The target is a bacterial IS200/IS605 family transposase, or possibly one domain of it.

Target sequence: MAGHVYHELFVHLVWHTKQSEPMLAGELEPQVHDYLRRRCQMAKGLYIHAIDGTPTHVHLALNYEPWWAVSEIVKDLKGACSHDINAIAGQKVLEWQRGFGAVSFGKGNLGVVRKYIVSQKQHHAKGMLHERLERIAFDEENDGKELGQRTADTDAAGDSV

Starting nanobody (VHH), numbered sequentially along the chain: QVQLQESGGGLVQPGGSLRLSCTASESLSSFIVVGWYRQISGKERELVARILSFSGRADYSDSVKGRFTITRDNTKNTVYLQMNSLKRGDTAVYYCNAKGFPGVKAQQIWGQGTQVTVSS

Predicted complex (target, then binder):
């Protein structure tokens, strides 16, 4: 399996469509979920356990090899998904909101986290939300902003990821 | 492996109509866009019409807008091209095409083509 290191690095990830618009509607939602699942399955060092969501956001549970940064996992999944879907559609049909939520959990809690994820639409419909797993840092862009990249080169009109 | 089968081509007079059908051997739900291309003799294959699977939005080339209509029947795994007010310049081999990610890589599937001839 993995190299010579024992690890239990489990994370729940959540991110939204741009402005939380319901872009993941109809057949696009399962197509996006299948894309993300398969990308994790083909990626070295990612092991997906659940994905589901609503038309406005997705939740994933995965474990990963220690050489991944969580932010790079999210960047790869979000960027590849929106790029490839839009390219095939020939127009922008999917755009993600900048930012994500990430919560680590112990292996013993995998079952609970998986059940929460696969019941996502039911939980949101009934207001039975896990506050910690739904949390997204909308202001996390401060880390990106403080790198000066947007101030230094530019205005962001289309080259951002 | 999904296969696409076109039907409905033939000979028609100018001003006439034809309806092309493209039936998939399996579900088209894993494909994001399905459409019709044509190859006019001596030219490159060009887009005619396409439909997004998840919204039903259709796009048309300028040369066929207002005359052709693409529709999808999800229960039959079939996409149709209704061609009205046909012109001699519409004479071509028409191909069905589906694009999506049935695996990780983008995949594009072509049908074998059906001949449409507009002639008096």
């Amino acid at each position: 399996m993995a190299g010579h290191v024992y690890h239990e690095l489990f994370v729940h990830l959540v991110w939204h469509t741009k402005q939380s618009e319901p872009m993941l509607a109809g057949e696009l939602e399962p197509q996006v979920h299948d894309y993300l699942r398969r990308r994790c399955q083909m990626a070295k060092g990612l092991y997906i356990h659940a994905i589901d969501g609503t038309p406005t956001h997705v939740h994933l549970a995965l474990n990963y090899e220690p050489w991944w940064a969580v932010s790079e996992i999210v960047k790869d999944l979000k960027g590849a998904c929106s790029h490839d879907i839009n390219a095939i559609a020939g127009q922008k049909v999917l755009e993600w909101q900048r930012g994500f939520g990430a919560v680590s959990f112990g292996k013993g809690n995998l079952g609970v986290v998986r059940k929460y994820i696969v019941s996502q639409k039911q939980h949101h419909a009934k207001g039975m939300l896990h506050e910690r797993l739904e949390r997204i840092a909308f202001d996390e862009e401060n880390d990106g902003k403080e790198l000066g990249q947007r101030t230094a080169d530019t205005d962001a009109a289309g080259d951002s990821v | 492996q999904v296969q696409l089968q076109e039907s409905g081509g033939g000979l028609v007079q100018p001003g006439g109509s034809l309806r092309l059908s493209c039936t998939a051997s399996e579900s088209l739900s894993s494909f994001i866009v399905v459409g019709w291309y044509r190859q006019i003799s001596g030219k490159e294959r060009e887009l005619v019409a396409r439909i997004l699977s998840f919204s039903g939005r259709a796009d048309y080339s300028d040369s066929v807008k207002g005359r052709f209509t693409i529709t999808r029947d999800n229960t039959k795994n079939t996409v149709y091209l209704q061609m009205n007010s046909l012109k001699r310049g519409d004479t071509a081999v028409y191909y069905c095409n589906a694009k999506g990610f049935p695996g990780v890589k983008a995949q594009q599937i072509w049908g074998q083509g059906t001949q449409v001839t507009v002639s008096s």

Every structure and binding effect described here was predicted by computer, and none was measured.

## Variant 1: F31E + F101M

The paired substitutions F31E + F101M were predicted to weaken binding relative to the starting design. Originally, the nanobody's F31 in CDR1 made a backbone hydrogen bond to the target's Q31. F101 in CDR3 lay against target residues Y35, D84, I85 and I88, a largely hydrophobic helical patch, while its backbone hydrogen-bonded to R38.

The variant could not be placed on the target with confidence, so there were no new contacts to compare. Either the added charge or the loss of an aromatic ring might have been responsible. The starting design remained the running best.

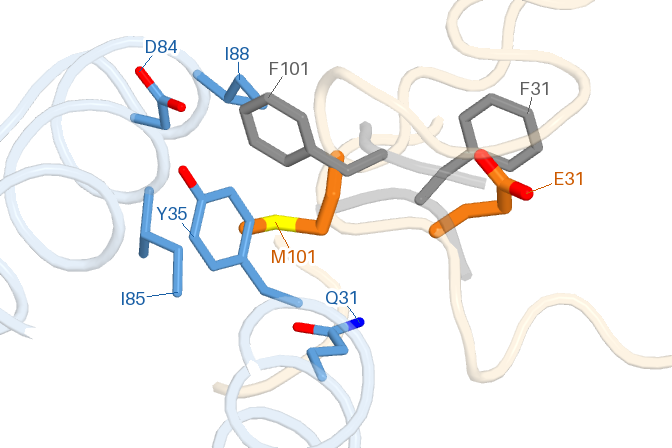
F31E + F101M with target residues Q31, Y35, D84, I85 and I88, showing old side chains in gray, new ones in orange and the target's residues in blue. The close-ups each come from a single predicted structure, whose polar contacts are dashed; the text follows the consensus of the predictions, so the two can differ.

## Variant 2: F101Y

F101Y was predicted to diminish binding, and again no reliable pose emerged. Tyrosine is phenylalanine with a hydroxyl at the tip of the ring. Beside the target's Y35, I85 and I88, that group may have lacked room or a hydrogen-bonding partner, although this is only an inference. The substitution was dropped.

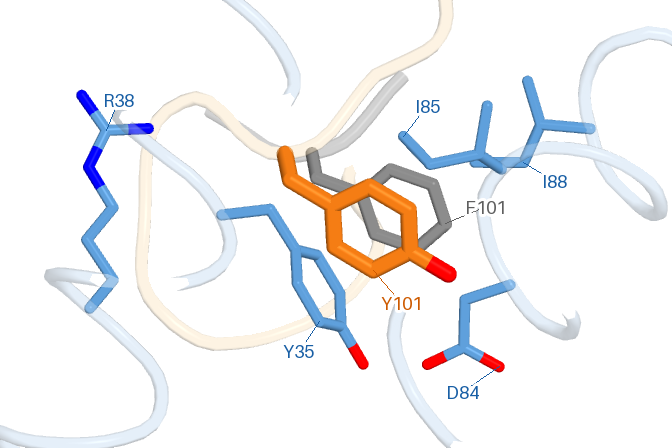
F101Y with target residues Y35, R38, D84, I85 and I88.

## Variant 3: F101L

With F101L, binding was predicted to strengthen. Leucine kept the contacts with the target's Y35, D84 and I85 and reached Q31, but gave up the packing on I88 and the backbone bond to R38. A compact, branched hydrophobic side chain may fit this patch better than a ring.

The rest of the interface shifted too. The nanobody's D59 gained a hydrogen bond to target Q91, and its V104 met D34. Meanwhile its S53 and P102 lost hydrogen bonds to target Q31 and R38, respectively, and its R72 lost a salt bridge with E27. This variant became the running best.

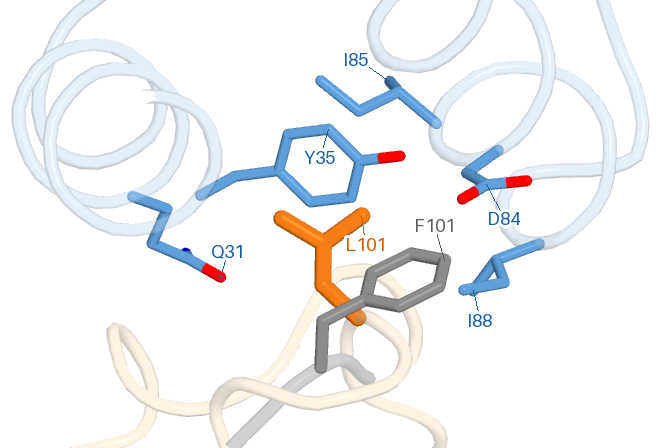
F101L with target residues Q31, Y35, D84, I85 and I88.

## Variant 4: G100Y

Next door in CDR3, G100Y was predicted to boost binding. Like the glycine before it, the tyrosine only grazed the target's I88, so direct packing did not explain the gain.

Elsewhere, the nanobody's R50 gained packing and a hydrogen bond with the backbone of target G90, and its L52 reached V93. L101 lost touch with target Q31 and D84, and V104 with D34. Replacing a flexible glycine may have reshaped CDR3 and changed how the nanobody sat. Y100 was carried forward.

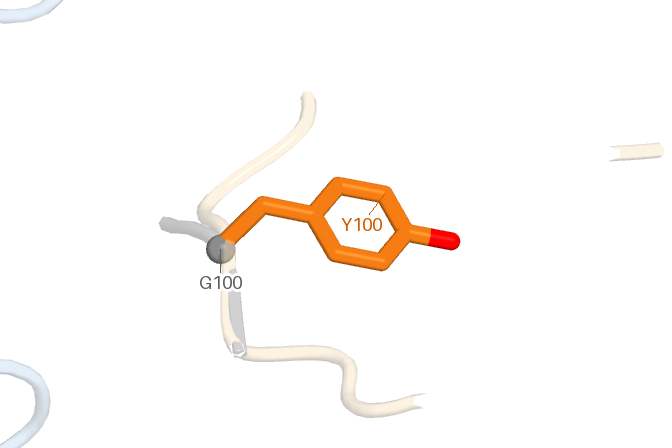
G100Y, with no target residue close enough to be drawn.

## Variant 5: G103N

G103N was predicted to weaken binding sharply. This CDR3 glycine had been in only faint contact with the target's D34, Y35 and R38, and the asparagine variant had no dependable pose. Those light contacts did not account for so large a loss. The running best kept its glycine.

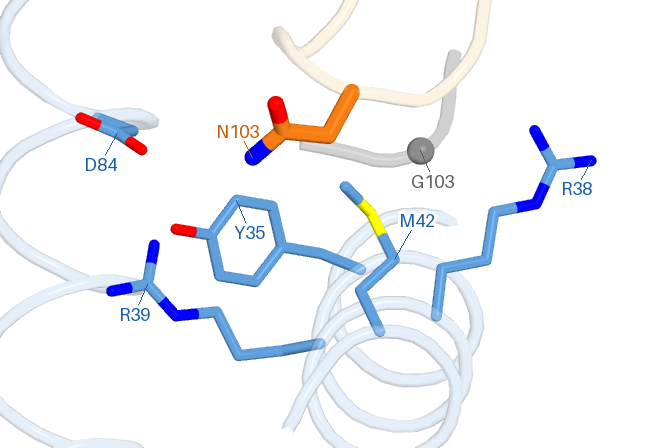
G103N, laid onto the earlier design's pose, with target residues Y35, R38, R39, M42 and D84.

## Variant 6: S29A + F31I + P102D

Together, S29A + F31I + P102D were predicted to strengthen binding. In CDR1, A29 did what serine had done, resting against the target's E27 and hydrogen-bonding to Q31 through its backbone, an interaction that needs no side-chain hydroxyl. The nanobody's residue 31 brushed target Q31 both before and after, and residue 102 in CDR3 had no lasting target contact in either form.

The contacts thus left the gain unexplained, and no single substitution could be credited. All three entered the running best.

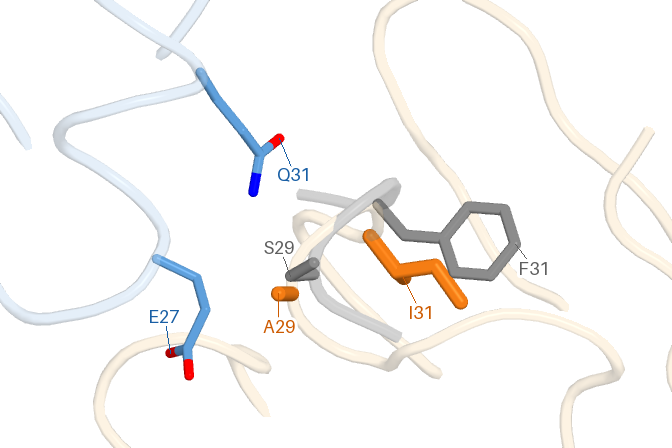
S29A and F31I with target residues E27 and Q31.

## Variant 7: V33I + R57K

A boost in binding was predicted for V33I + R57K. In CDR1, V33 had hardly reached the target's I88, whereas the longer isoleucine packed against A89. In CDR2, lysine preserved arginine's hydrogen bond to target Q91, although the nanobody's D59 lost its own bond to that residue.

An extra carbon against a small nonpolar target residue is a plausible benefit, but neither substitution was tried alone. Both were kept.

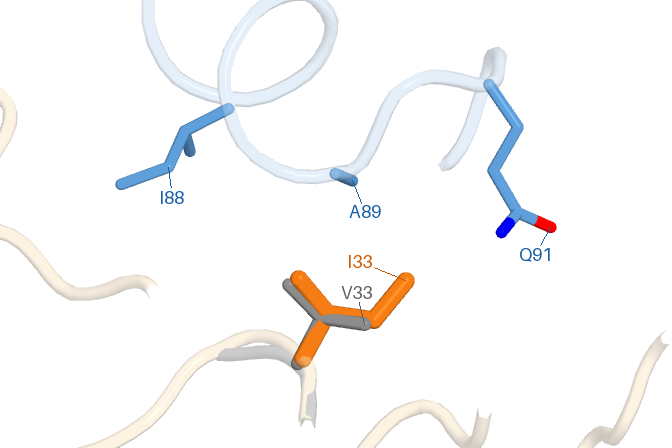
V33I with target residues I88, A89 and Q91.

## Variant 8: A106R

A106R left predicted binding essentially unchanged. This CDR3 alanine had packed against the target's I88. Arginine kept that contact, extended to D84 and A87, and formed a salt bridge with D84. Exposed salt bridges often earn little, because both charges must shed water and a long side chain must lose freedom, which may have been the case here. Alanine stayed.

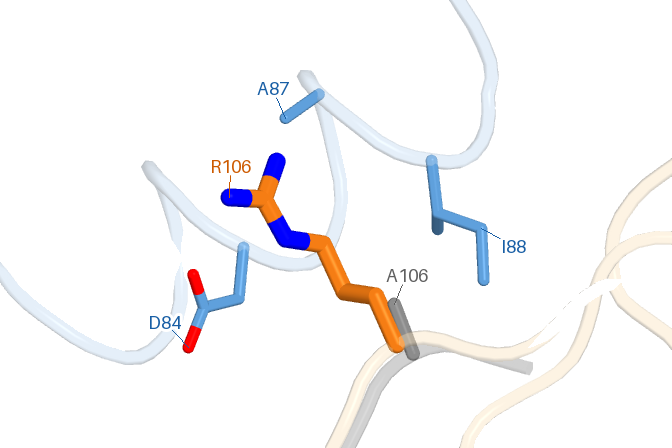
A106R with target residues D84, A87 and I88.

## Variant 9: F54M

Predicted binding was greatly diminished by F54M. The CDR2 phenylalanine had spanned the target's helical E27 and L28 and its loop residue V93. Methionine held on to L28 and V93 but lost E27, and a restored hydrogen bond from the nanobody's D59 to target Q91 did not compensate.

Both side chains are hydrophobic, so shape probably mattered: a broad, rigid ring can cover a surface that a thin, flexible chain cannot. F54 was retained.

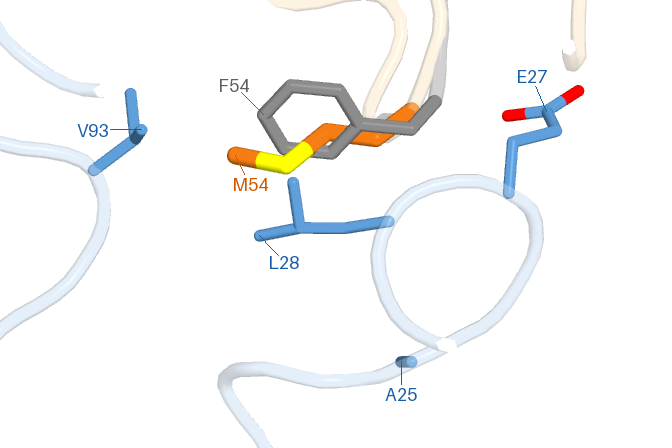
F54M with target residues A25, E27, L28 and V93.

## Variant 10: Q107V

Q107V made no appreciable difference to predicted binding. Neither glutamine nor valine at this CDR3 position made persistent contact with the target, consistent with a side chain outside the interface. The running best was unchanged.

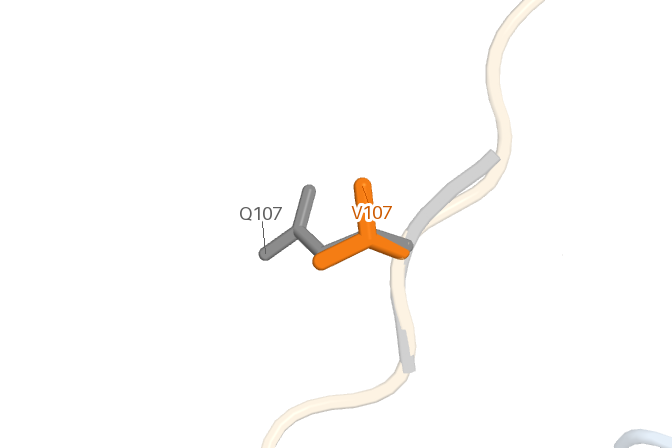
Q107V, with no target residue near enough to be drawn.

## Variant 11: G103K

Binding was predicted to hold steady with G103K. Where glycine had skimmed the target's Y35 and R38, lysine packed against R38, while the nanobody's neighboring V104 lost contact with R39. The gain and loss may have cancelled, and lysine was not adopted.

Position 103 could therefore accept a side chain, at least in this design. Asparagine had been tried on an earlier running best, so the contrast could reflect either the residue or its surroundings.

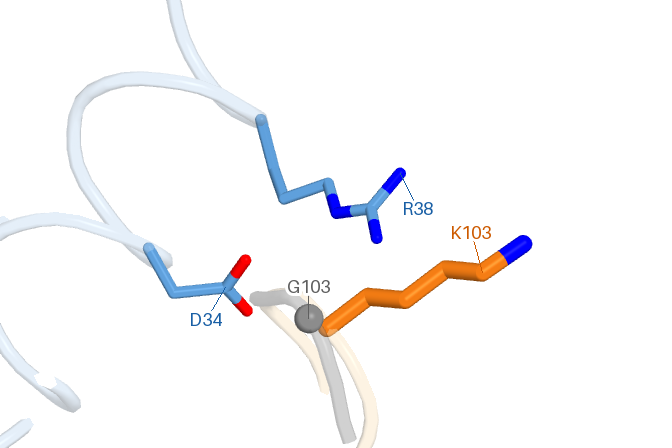
G103K with target residues D34 and R38.

## Variant 12: K99R

The CDR3 substitution K99R was predicted to leave binding about where it was. Lysine and arginine each made only glancing contact with the target's I88. The swap preserved the positive charge and found no new partner, and K99 remained.

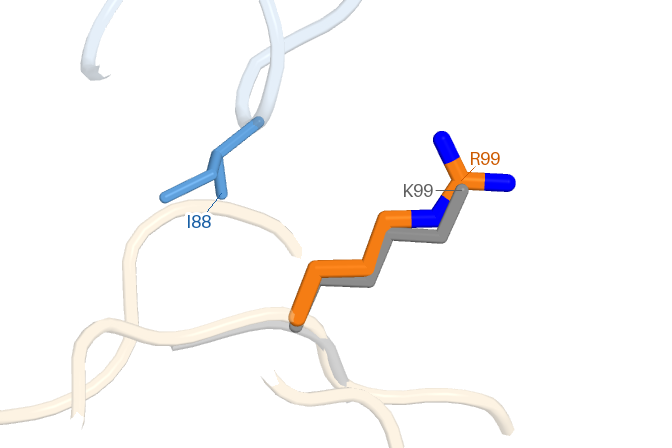
K99R with target residue I88.

## Variant 13: S30D

For S30D, no real change in binding was predicted. Serine and aspartate both sat at the fringe of the target's Q31, so this edge of CDR1 appeared to tolerate a negative charge without profiting from it. The substitution was not carried forward.

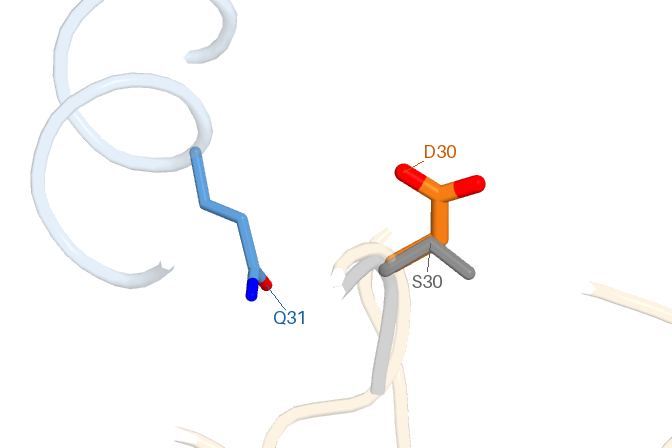
S30D with target residue Q31.

## Variant 14: A29L + I31S + K57Y

The combination A29L + I31S + K57Y was predicted to weaken binding. In CDR1, L29 still packed against the target's E27 but no longer made the backbone hydrogen bond to Q31, while the nanobody's residue 31 remained marginal. In CDR2, Y57 leaned on target Q91 without the hydrogen bond that lysine had supplied.

Losing polar links to these target glutamines could explain the decline, though the blame could not be divided among the substitutions. None was kept.

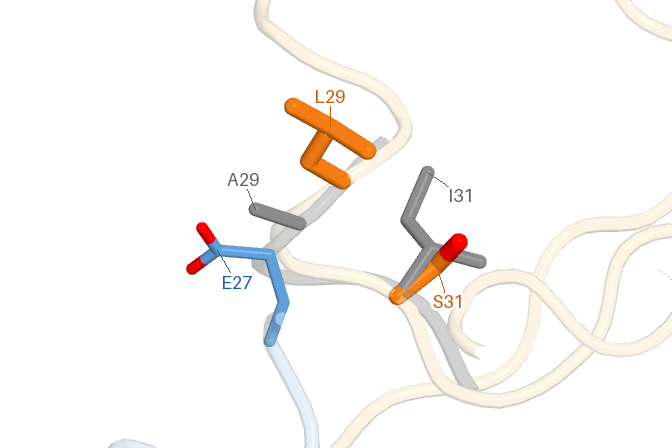
A29L and I31S with target residue E27.

## Variant 15: L52F + Y100R

L52F + Y100R was predicted to diminish binding substantially. In CDR2, L52 had packed against the target's Q91 and V93. Phenylalanine contacted A89 and Q91 instead, and the nanobody's I32 lost its hold on A89. In CDR3, R100 was as peripheral to target I88 as tyrosine had been.

The larger ring may have crowded out I32. However, position 100 had mattered earlier without much direct contact, so losing the tyrosine could also have contributed. The running best stood.

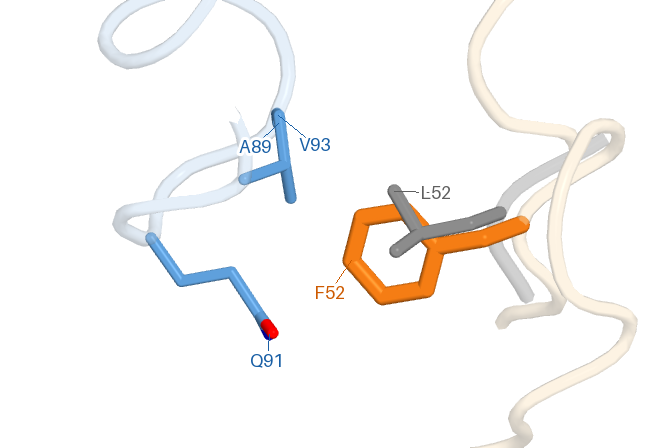
L52F with target residues A89, Q91 and V93.

## Variant 16: S53A

S53A was predicted to have little effect on binding. This CDR2 serine had lost its hydrogen bond to the target's Q31 when F101L came in, and now had no stable contact. Removing its hydroxyl apparently cost nothing, and alanine merely brushed target E27. Serine was retained.

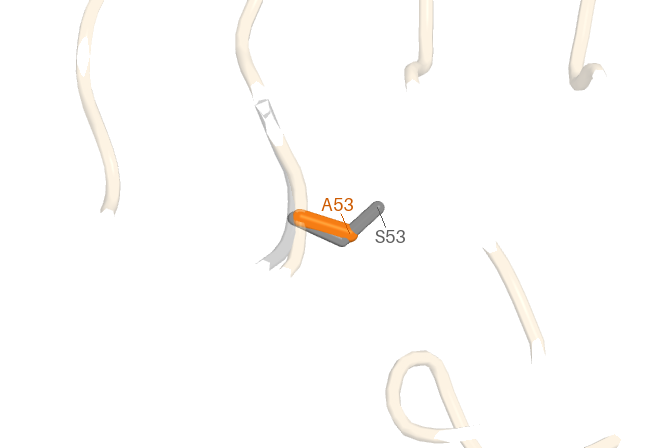
S53A, with no target residue close enough to be drawn.

## The final design

The best design overall was variant 7, carrying S29A + F31I + V33I + R57K + G100Y + F101L + P102D. It had a confidently modelled interface and was predicted to bind far more strongly than the starting nanobody.

Final sequence: QVQLQESGGGLVQPGGSLRLSCTASESLASIIIVGWYRQISGKERELVARILSFSGKADYSDSVKGRFTITRDNTKNTVYLQMNSLKRGDTAVYYCNAKYLDGVKAQQIWGQGTQVTVSS

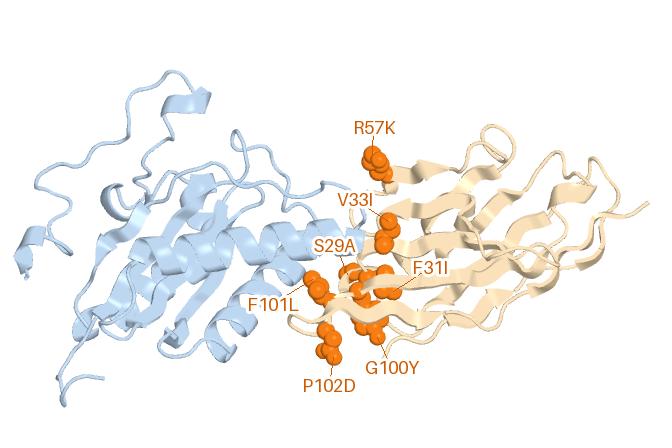
The final complex, with the target in pale blue, the nanobody in pale orange and side chains that differ from the start as orange spheres.

## What this target wants from a binder

The predictions favor well-fitted hydrophobic side chains along the target's helices. In CDR3, leucine at 101 covers target Y35, I85 and I88, valine at 104 lies against Y35, R38, R39 and M42, and alanine at 106 suffices beside I88. In CDR1, isoleucines at 32 and 33 meet the target's I88 and A89 region. In CDR2, the predictions favor phenylalanine at 54 across target E27, L28 and V93, with leucine at 52 against Q91 and V93.

The favored designs also keep hydrogen bonds to the target's glutamines: from the backbone of a small residue 29 to Q31, and from lysine or arginine at 57 to Q91. Tyrosine is preferred to glycine at 100, probably for an indirect reason.

The predictions argue against tyrosine at 101, methionine at 54 and asparagine at 103. They also disfavor F31E + F101M, A29L + I31S + K57Y and L52F + Y100R, though only as combinations. The substitutions tried at nanobody positions 30, 53, 99, 106 and 107 offered no predicted gain, even when one added a salt bridge.